Nanobody mutations against a Streptomyces acyl carrier protein

The binder covers a surface near the C-terminal end of the target, a Streptomyces acyl carrier protein, where a loop lies beside a helix and acidic side chains mix with nonpolar ones. The binder is a 126-residue nanobody, numbered sequentially along its chain and not by an antibody scheme. All structures and outcomes here come from computation, and none from measurement.

Target sequence: MGKAYGVVADILVGKFQFTEGELSPGATLEEIDLDSLGRVEFALTLRESTGVPFGDDQITLDTTLGEIADAVEAAWGAGTAVAPR

Starting nanobody: QVQLQESGGGLVQAGGSLRLSCAASGNFDKILRMGWYRQAPGKERELVASITSGGSTKYADSVKGRFTISRDNAKNTVYLQMNSLKPEDTAVYYCAARVVSFLGGGGPIVSLSDYWGQGTQVTVSS

Structure prediction before any mutation:
């Protein structure tokens, strides 16, 4: 688990009033009960905090917190690899 | 576009074992999770086991201690070792993968996609 998970958890704790005990890398957005408005606000906050935009509808009820974090880290690793080699 | 190819299903007597395999191929940036789901006639598809790219696993309560999921990252292949099989395990078993892709344009826009295999029948006779 990399630094992106900490960002995900900080957003949920700080902006959405979750406790750290409610969060885990395996928890889905449905399992933590983040509603549709909350998912939109989360996605916007995540983009602002990480610089990584998710496409529309890519953060869904069955997406886990760990998957979101892993996708962010993959994007960070790919951020300078626009040109081949 | 990701393709998943299952193998290893079949007919087995109760108490026996089977090993399922699922190989992923195609264009993707990273596979975040691979796993197995099953669907028995008249029932909804349910998670059996999954494994993340980091090696974390999940199992349905009904298979804990009997089934083991593992993976070979070099081959993009996931395995399900099914031991102590019961008639209740009879189902079509589907491989699934969640992958990340980056859309073009102004930078890496994350797209998460789920892909499914065609399914392999597992039948456990009493």
């Amino acid at each position: 688990m990399g630094k992106a998970y900490g960002v995900v958890a900080d957003i949920l704790v700080g902006k959405f009033q979750f406790t750290e005990g409610e969060l885990s890398p395996g928890a889905t957005l449905e399992e933590i009960d983040l509603d549709s408005l909350g998912r939109v606000e989360f996605a916007l906050t995540l983009r602002e905090s990480t610089g990584v935009p998710f496409g529309d509808d890519q953060i869904t009820l069955d997406t886990t917190l760990g998957e979101i974090a892993d996708a962010v880290e993959a994007a960070w690793g790919a951020g300078t690899a626009v040109a081949p080699r | 576009q990701v393709q998943l190819q299952e193998s290893g299903g079949g007919l087995v007597q109760a108490g026996g074992s089977l090993r399922l395999s699922c190989a992923a191929s195609g264009n993707f940036d990273k596979i975040l999770r691979m796993g197995w789901y099953r669907q028995a006639p008249g029932k909804e598809r349910e998670l059996v086991a999954s494994i993340t790219s980091g090696g974390s696993t999940k199992y349905a309560d009904s298979v804990k201690g009997r089934f083991t999921i593992s993976r070979d990252n070099a081959k993009n292949t996931v395995y399900l070792q099914m031991n102590s099989l019961k008639p209740e395990d009879t189902a079509v078993y589907y491989c699934a993968a969640r992958v990340v892709s980056f859309l073009g344009g102004g930078g890496p826009i994350v797209s998460l996609s789920d892909y499914w295999g065609q399914g392999t029948q597992v039948t456990v006779s009493s």

At the start, the nanobody's CDR1 meets the target helix, with L32 against E67, D70 and A71, and R33 in a salt bridge with E67. In CDR3, V100 and F102 rest on the helix's alanines, R98 pairs with the target's D62 and E67, and residues 110 to 112 follow the target loop from P53 to Q58. Mutations always refer to the nanobody, and each variant is built on and compared with the best design so far.

1. V100T + F102L + L112Y brings a large predicted loss. In the starting CDR3, V100 touches the target's A71, F102 covers A74, A75 and A78, and L112 makes a backbone hydrogen bond to Q58. The variant cannot be placed reliably on the target, so its contacts are unknown and no single mutation can be blamed.

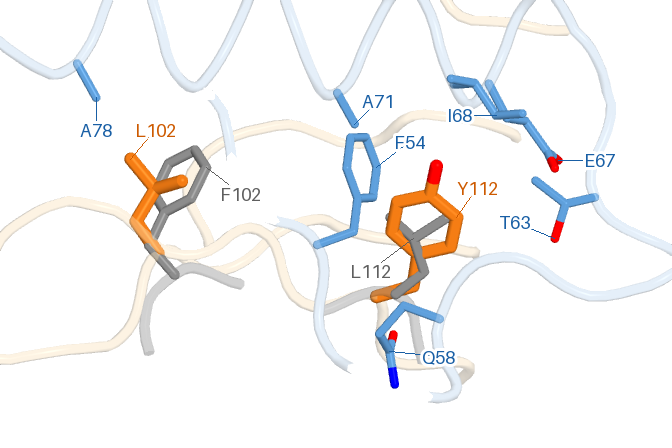
L112Y and F102L near the target's F54, Q58, A71 and A78, with old side chains in gray, new ones in orange and target residues in blue. Throughout, dashed lines are the polar contacts of just the one model drawn; the discussion ignores those that don't recur across predictions.

2. F102Y is expected to hurt. The mutation adds a hydroxyl to a ring that lies on the target's A74, A75 and A78, and the binding arrangement becomes uncertain. Alanine side chains offer no hydrogen-bond partner, which may make a polar group costly here. The starting design stays.

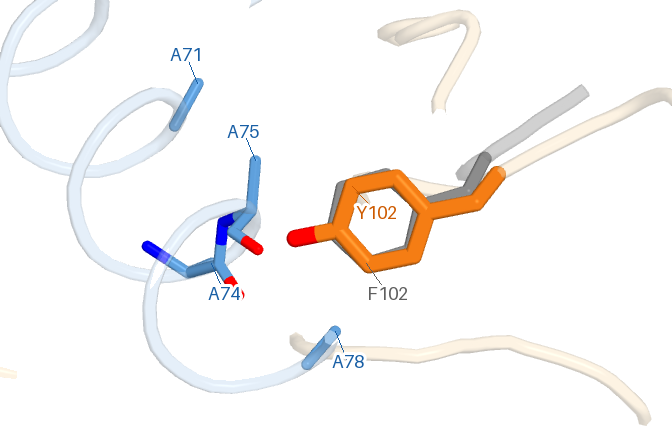
F102Y beside the target's A71, A74, A75 and A78.

3. With D29L + R98K + I109Y, predicted affinity rises, and all three are carried forward. In CDR1, D29 has no lasting contact, while L29 grazes the target's A74, A75 and A78. K98 keeps arginine's salt bridge to D62 but gives up E67 and the D62 backbone. Y109 rests on P53, which isoleucine only brushed.

Nearby, the nanobody's V110 gains V52, and L112 gains F54 and A71 while losing its hydrogen bond to Q58. F102 leaves A75 and A78. Better nonpolar packing along the loop may explain the gain, but the mutations cannot be credited separately.

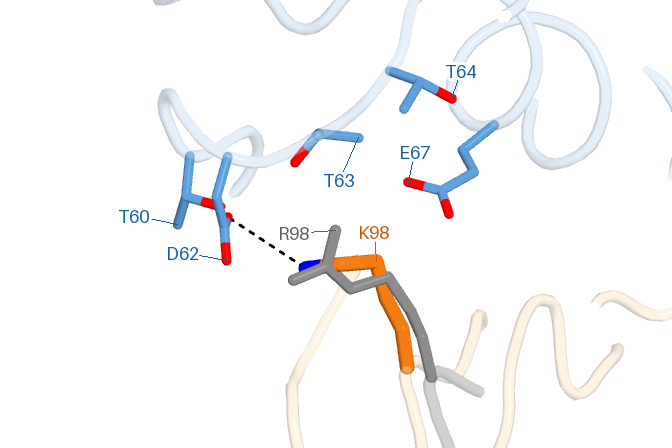
R98K with the target's T60, D62, T63 and E67.

4. D114N leaves computed binding about the same. D114 in CDR3 sits near the target's D62, and the neutral asparagine removes that pairing of like charges while making only faint contact. The repulsion apparently costs little, and D114 is retained.

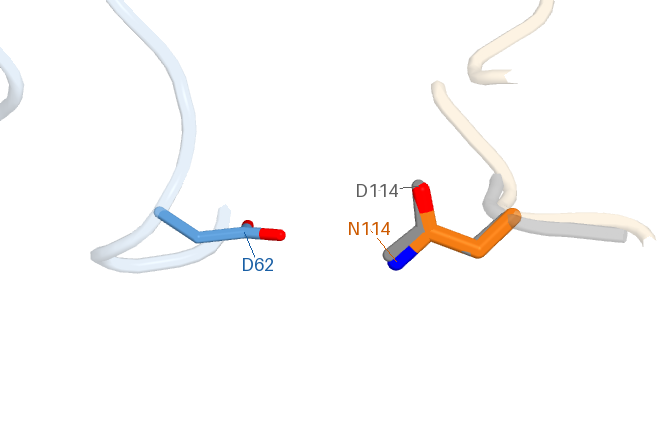
D114N next to the target's D62.

5. P108G is a predicted gain and joins the best design so far. Proline and glycine both just skim the target's P53, but packing against P53 passes from the nanobody's Y109 to V110. Glycine allows backbone angles that proline forbids, so it may let this stretch of CDR3 settle more comfortably.

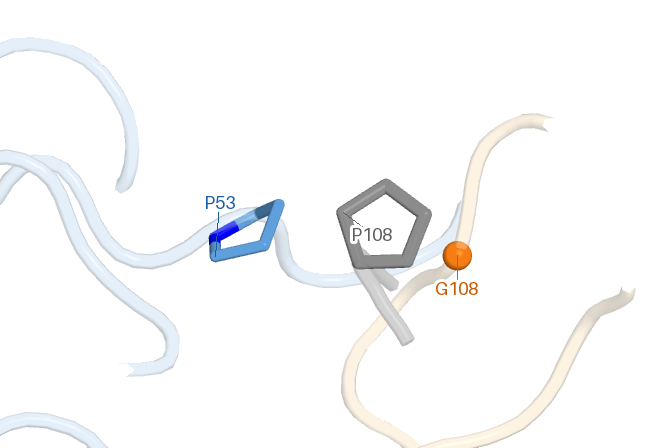
P108G near the target's P53.

6. Computed binding goes up with L112I, which is kept. Leucine touches the target's F54 and A71, and isoleucine extends this to I59, T63 and I68, between the loop and the helix. Its backbone also hydrogen-bonds to the backbones of Q58 and T60, while the nanobody's K98 gains a hydrogen bond to T60 and packing on D62 and T63. The two side chains are isomers, so shape is the likely cause: branching at the beta carbon seems to suit both the nonpolar pocket and an extended backbone.

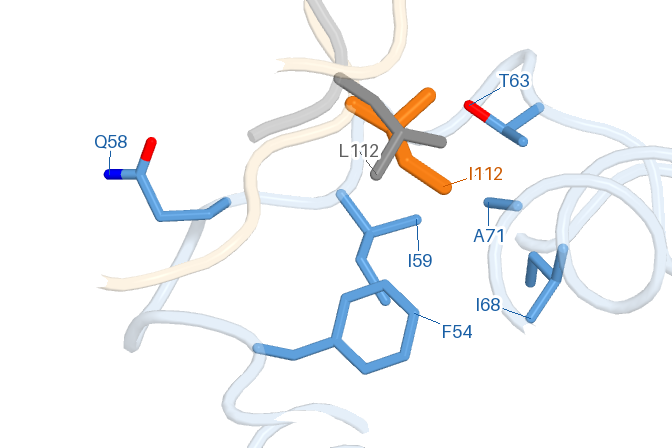
L112I among the target's F54, Q58, I59, T63, I68 and A71.

7. L32H makes the nanobody far less likely to bind, by the model. L32 in CDR1 lies against the target's E67 and D70, and with histidine no dependable arrangement emerges. Although these neighbours are acidic, leucine probably fits against their carbon atoms in a way that a flat, polar ring cannot. L32 stays.

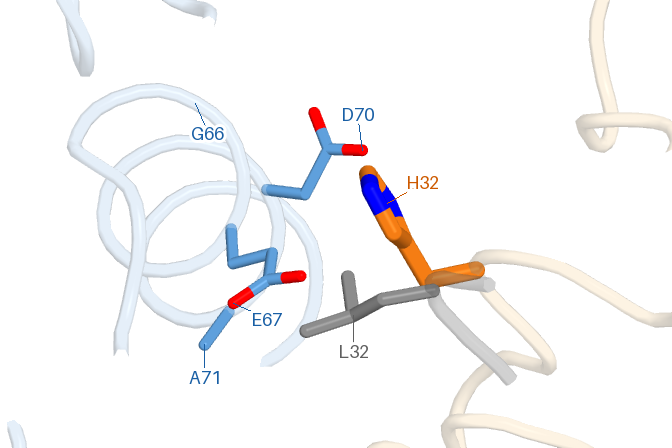
L32H beside the target's G66, E67, D70 and A71.

8. Predicted affinity falls with R33N. Arginine reaches from CDR1 to form a salt bridge with the target's E67 and a hydrogen bond to the D62 backbone. The shorter, uncharged asparagine only grazes E67, and the nanobody's L32 also loses D70. Both reach and charge seem to matter, and R33 is retained.

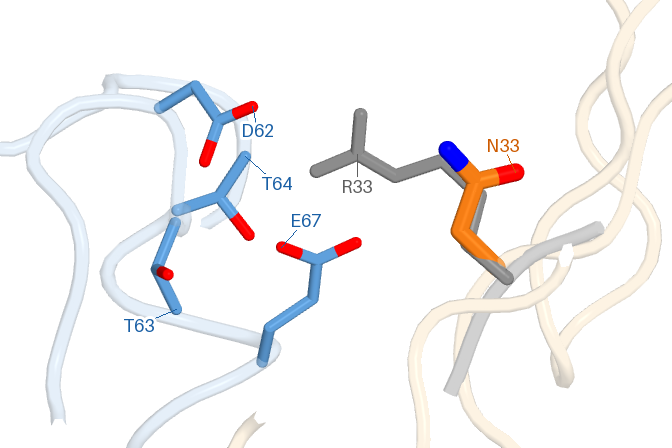
R33N with the target's D62, T63, T64 and E67.

9. Y109S + V110M + I112W is expected to hurt badly. Y109, by now lying on the target's G55 and Q58, becomes a serine that merely brushes P53. M110 keeps valine's backbone hydrogen bonds but trades F54 for A75. W112 still reaches the pocket, yet lacks isoleucine's backbone bonds to Q58 and T60.

The nanobody's K98 and S111 also lose contacts, and new ones from L32 and R33 do not compensate. Tryptophan's bulk may hold the two backbones apart, though its effect is not isolated. The variant is dropped.

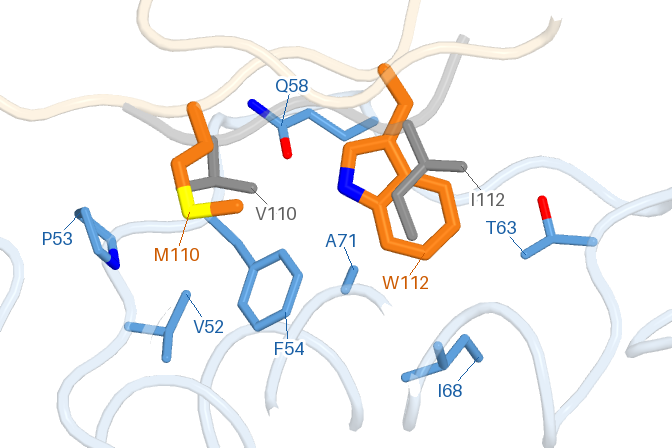
I112W and V110M against the target's V52, P53, F54, Q58, I68 and A71.

10. F102L produces no clear change in predicted affinity. At this stage F102 has left the helix alanines and only skims the target's P53 and T80, and leucine skims T80 alone. The position now seems peripheral, so this result says little about the same mutation in variant 1. F102 stays.

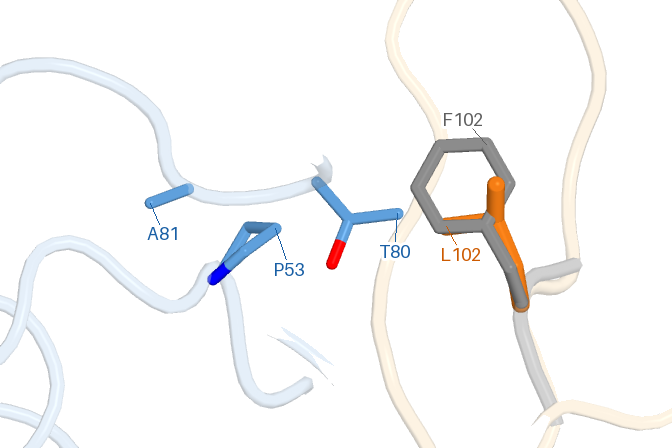
F102L near the target's P53, T80 and A81.

11. G106R is computed to be roughly neutral. Neither glycine nor arginine makes lasting contact from this part of CDR3. A positive charge apparently adds little without a partner in reach, even on an acidic target, and G106 remains.

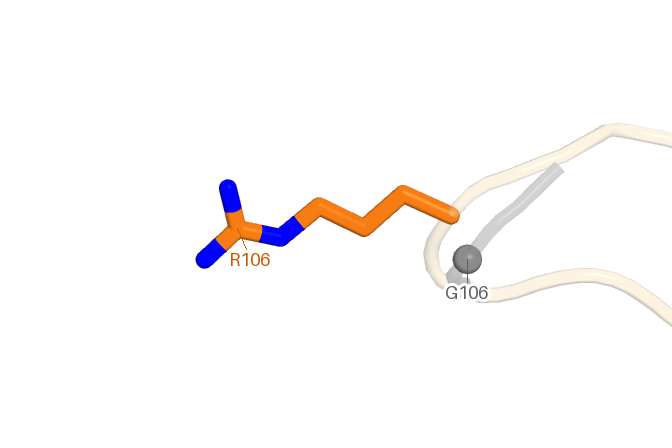
G106R, with no target residue close enough to be drawn.

12. Computed binding drops sharply with L29N + L32N. The CDR1 leucines rest on the target helix, L29 on A75 and L32 on E67 and D70. With polar amides in their place, the model cannot settle on how the nanobody sits. Lost nonpolar packing would agree with variant 7, although the two mutations are not separated here. Both leucines stay.

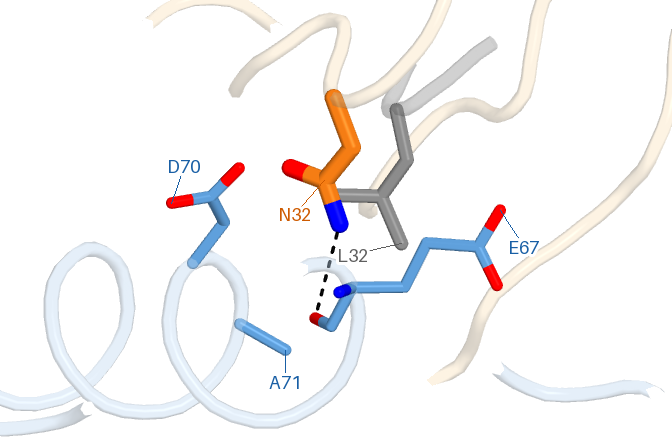
L32N beside the target's E67, D70 and A71.

13. R33F gives a large predicted loss and is set aside. Phenylalanine makes neither the salt bridge to the target's E67 nor the hydrogen bond to the D62 backbone, and only brushes E67. New packing of the nanobody's K98 on E67 does not make up for this. Together with R33N, it suggests that neither polarity nor bulk alone replaces arginine's long, charged side chain.

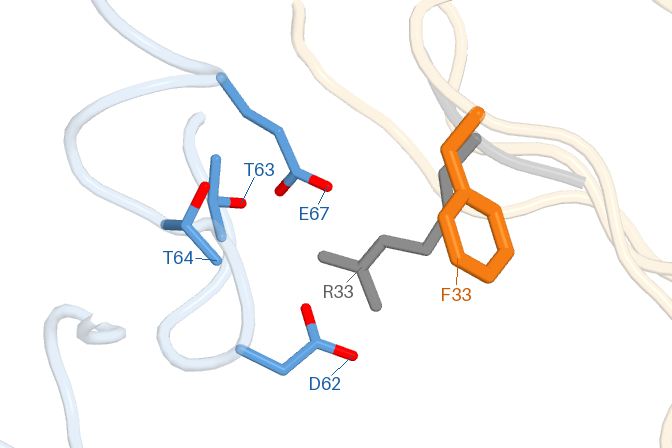
R33F with the target's D62, T63, T64 and E67.

14. K98L + S111A is expected to help, and both mutations are carried forward. L98 keeps contact with the target's T63 but gives up lysine's hydrogen bond to T60 and its packing and salt bridge with D62. The nanobody's R33 now pairs with D62 instead. A111 still lies against Q58, without serine's hydrogen bond. Those polar contacts may have barely repaid the cost of shedding water, but the contacts do not show which mutation supplies the gain.

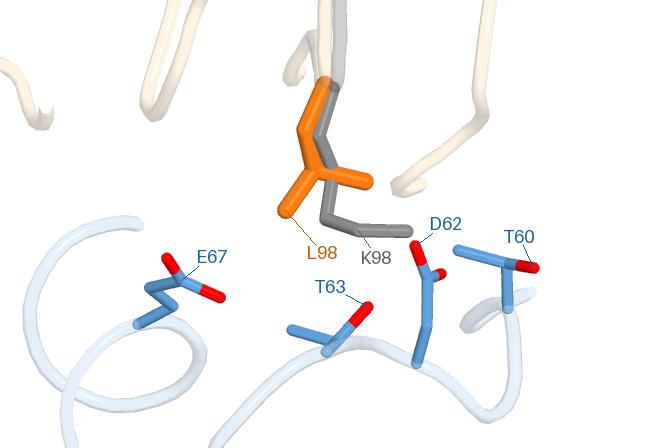
K98L near the target's T60, D62, T63 and E67.

15. With V110P + I112L, predicted affinity falls steeply and the nanobody shifts on the target. Proline has no backbone NH to donate, and position 110 loses its backbone bonds to the target's P53 and G55, along with packing on V52. L112 keeps F54 and A71 but loses I59, T63, I68 and the backbone bonds to Q58 and T60. The nanobody's R33 also releases D62, and L98 leaves T63. The loss of backbone pairing at both positions is a likely cause, and neither mutation is kept.

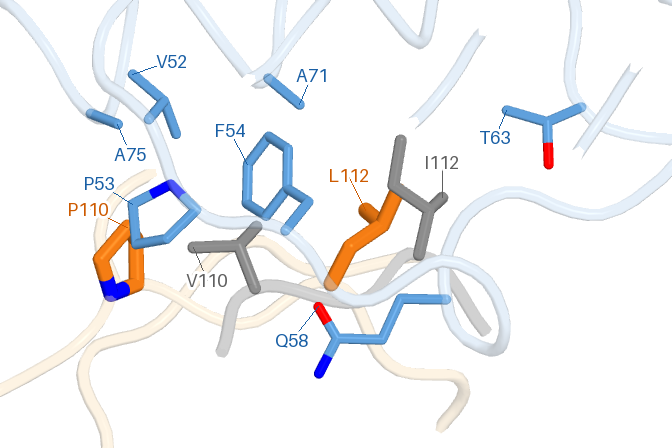
I112L and V110P against the target's V52, P53, F54, Q58, T63 and A71.

16. I31L + L98K makes little difference to computed binding and is not adopted. Position 31 in CDR1 has no stable contact with either side chain. K98 recovers its interactions with the target's T60 and D62, while the nanobody's R33 loses its D62 salt bridge and L32 loses D70. K98 and R33 appear to trade the same partner. This hints that S111A contributed in variant 14, though it is never tested alone.

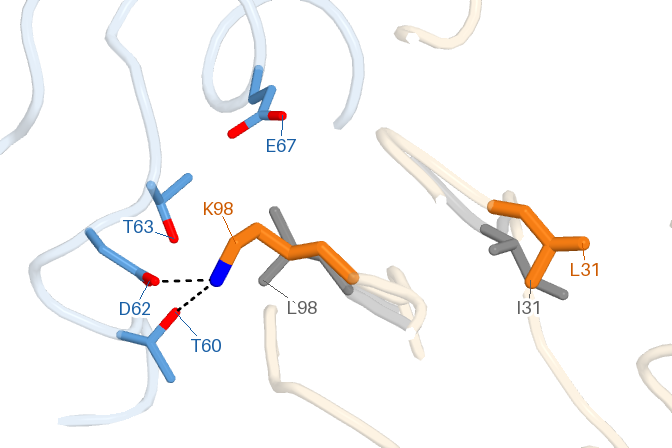
L98K and I31L, with the target's T60, D62, T63 and E67.

17. After T52N, the nanobody is about as likely to bind as before, by the model. T52 in CDR2 only grazes the target's E67, and asparagine makes no lasting contact, so little seems to be at stake. T52 stays.

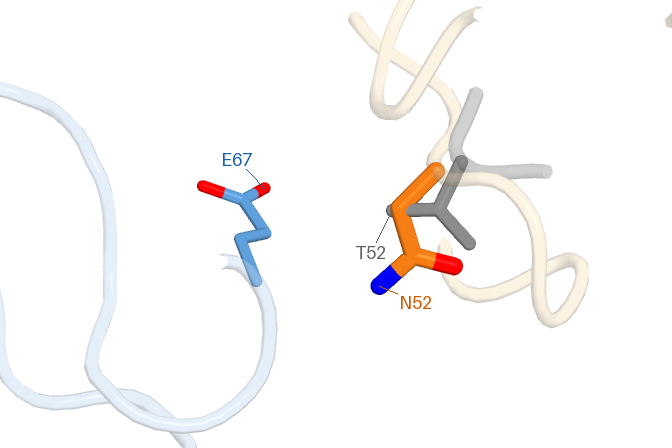
T52N near the target's E67.

18. Computed binding goes down with G108P + D114L, and the variant is dropped. P108 skims the target's P53 as glycine does. L114 removes the like charge near D62 but only brushes T60. Contact with Q58 is lost by the nanobody's Y109 and gained by L103. Since P108G was a predicted gain and D114N was neutral, the restored proline is the likelier cause, though leucine may contribute.

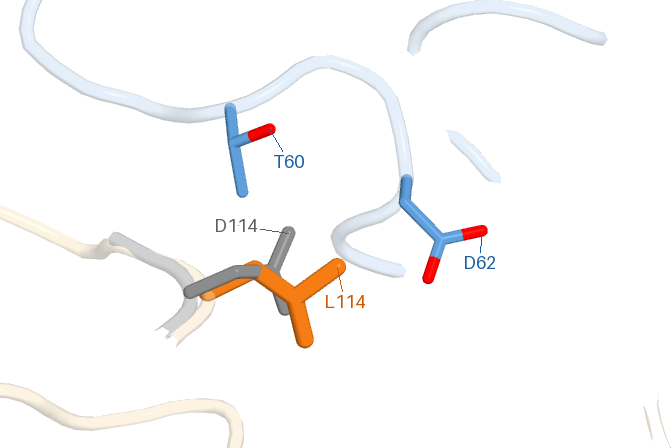
D114L beside the target's T60 and D62.

The best design overall is variant 14, which differs from the start by D29L + R98L + P108G + I109Y + S111A + L112I. It shows a large predicted gain over the starting nanobody, and its interface is modelled with confidence.

Final nanobody: QVQLQESGGGLVQAGGSLRLSCAASGNFLKILRMGWYRQAPGKERELVASITSGGSTKYADSVKGRFTISRDNAKNTVYLQMNSLKPEDTAVYYCAALVVSFLGGGGGYVAISDYWGQGTQVTVSS

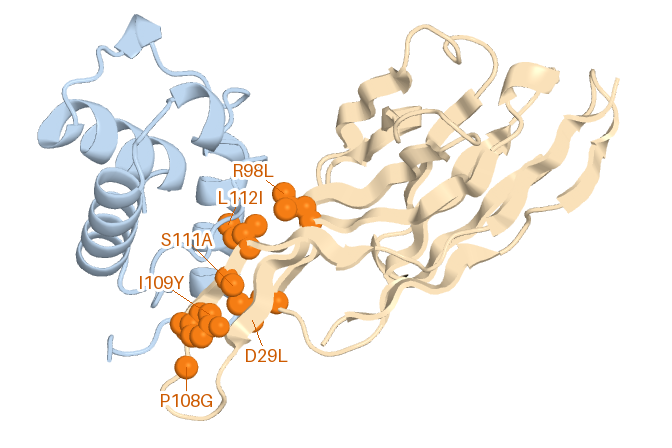
The whole final complex, with the target in pale blue, the nanobody in pale orange and side chains that differ from the start as orange spheres.

Against this target, the predictions favor a CDR3 that runs backbone to backbone along the loop from P53 to T60. Beta-branched, nonpolar side chains suit this stretch, with V110 on the target's V52, P53 and F54, and I112 in the pocket formed by F54, I59, T63, I68 and A71. Glycine is preferred to proline at nanobody position 108. Y109 and A111 lie against the target's Q58, although each arrived together with other mutations.

In CDR1, the predictions favor leucine at 32 against the target's E67 and D70, and arginine at 33 to reach D62 and E67. With R33 present, position 98 appears to accept leucine or lysine. The tested changes at 31, 52 and 106 matter little, as does neutralizing D114 or, once CDR3 has rearranged, putting leucine at 102.

The changes to avoid, by the model, are polar replacements for L32, loss of the charge and reach of R33, and combinations that break the CDR3 backbone pairing, such as those placing proline at 110 or tryptophan at 112.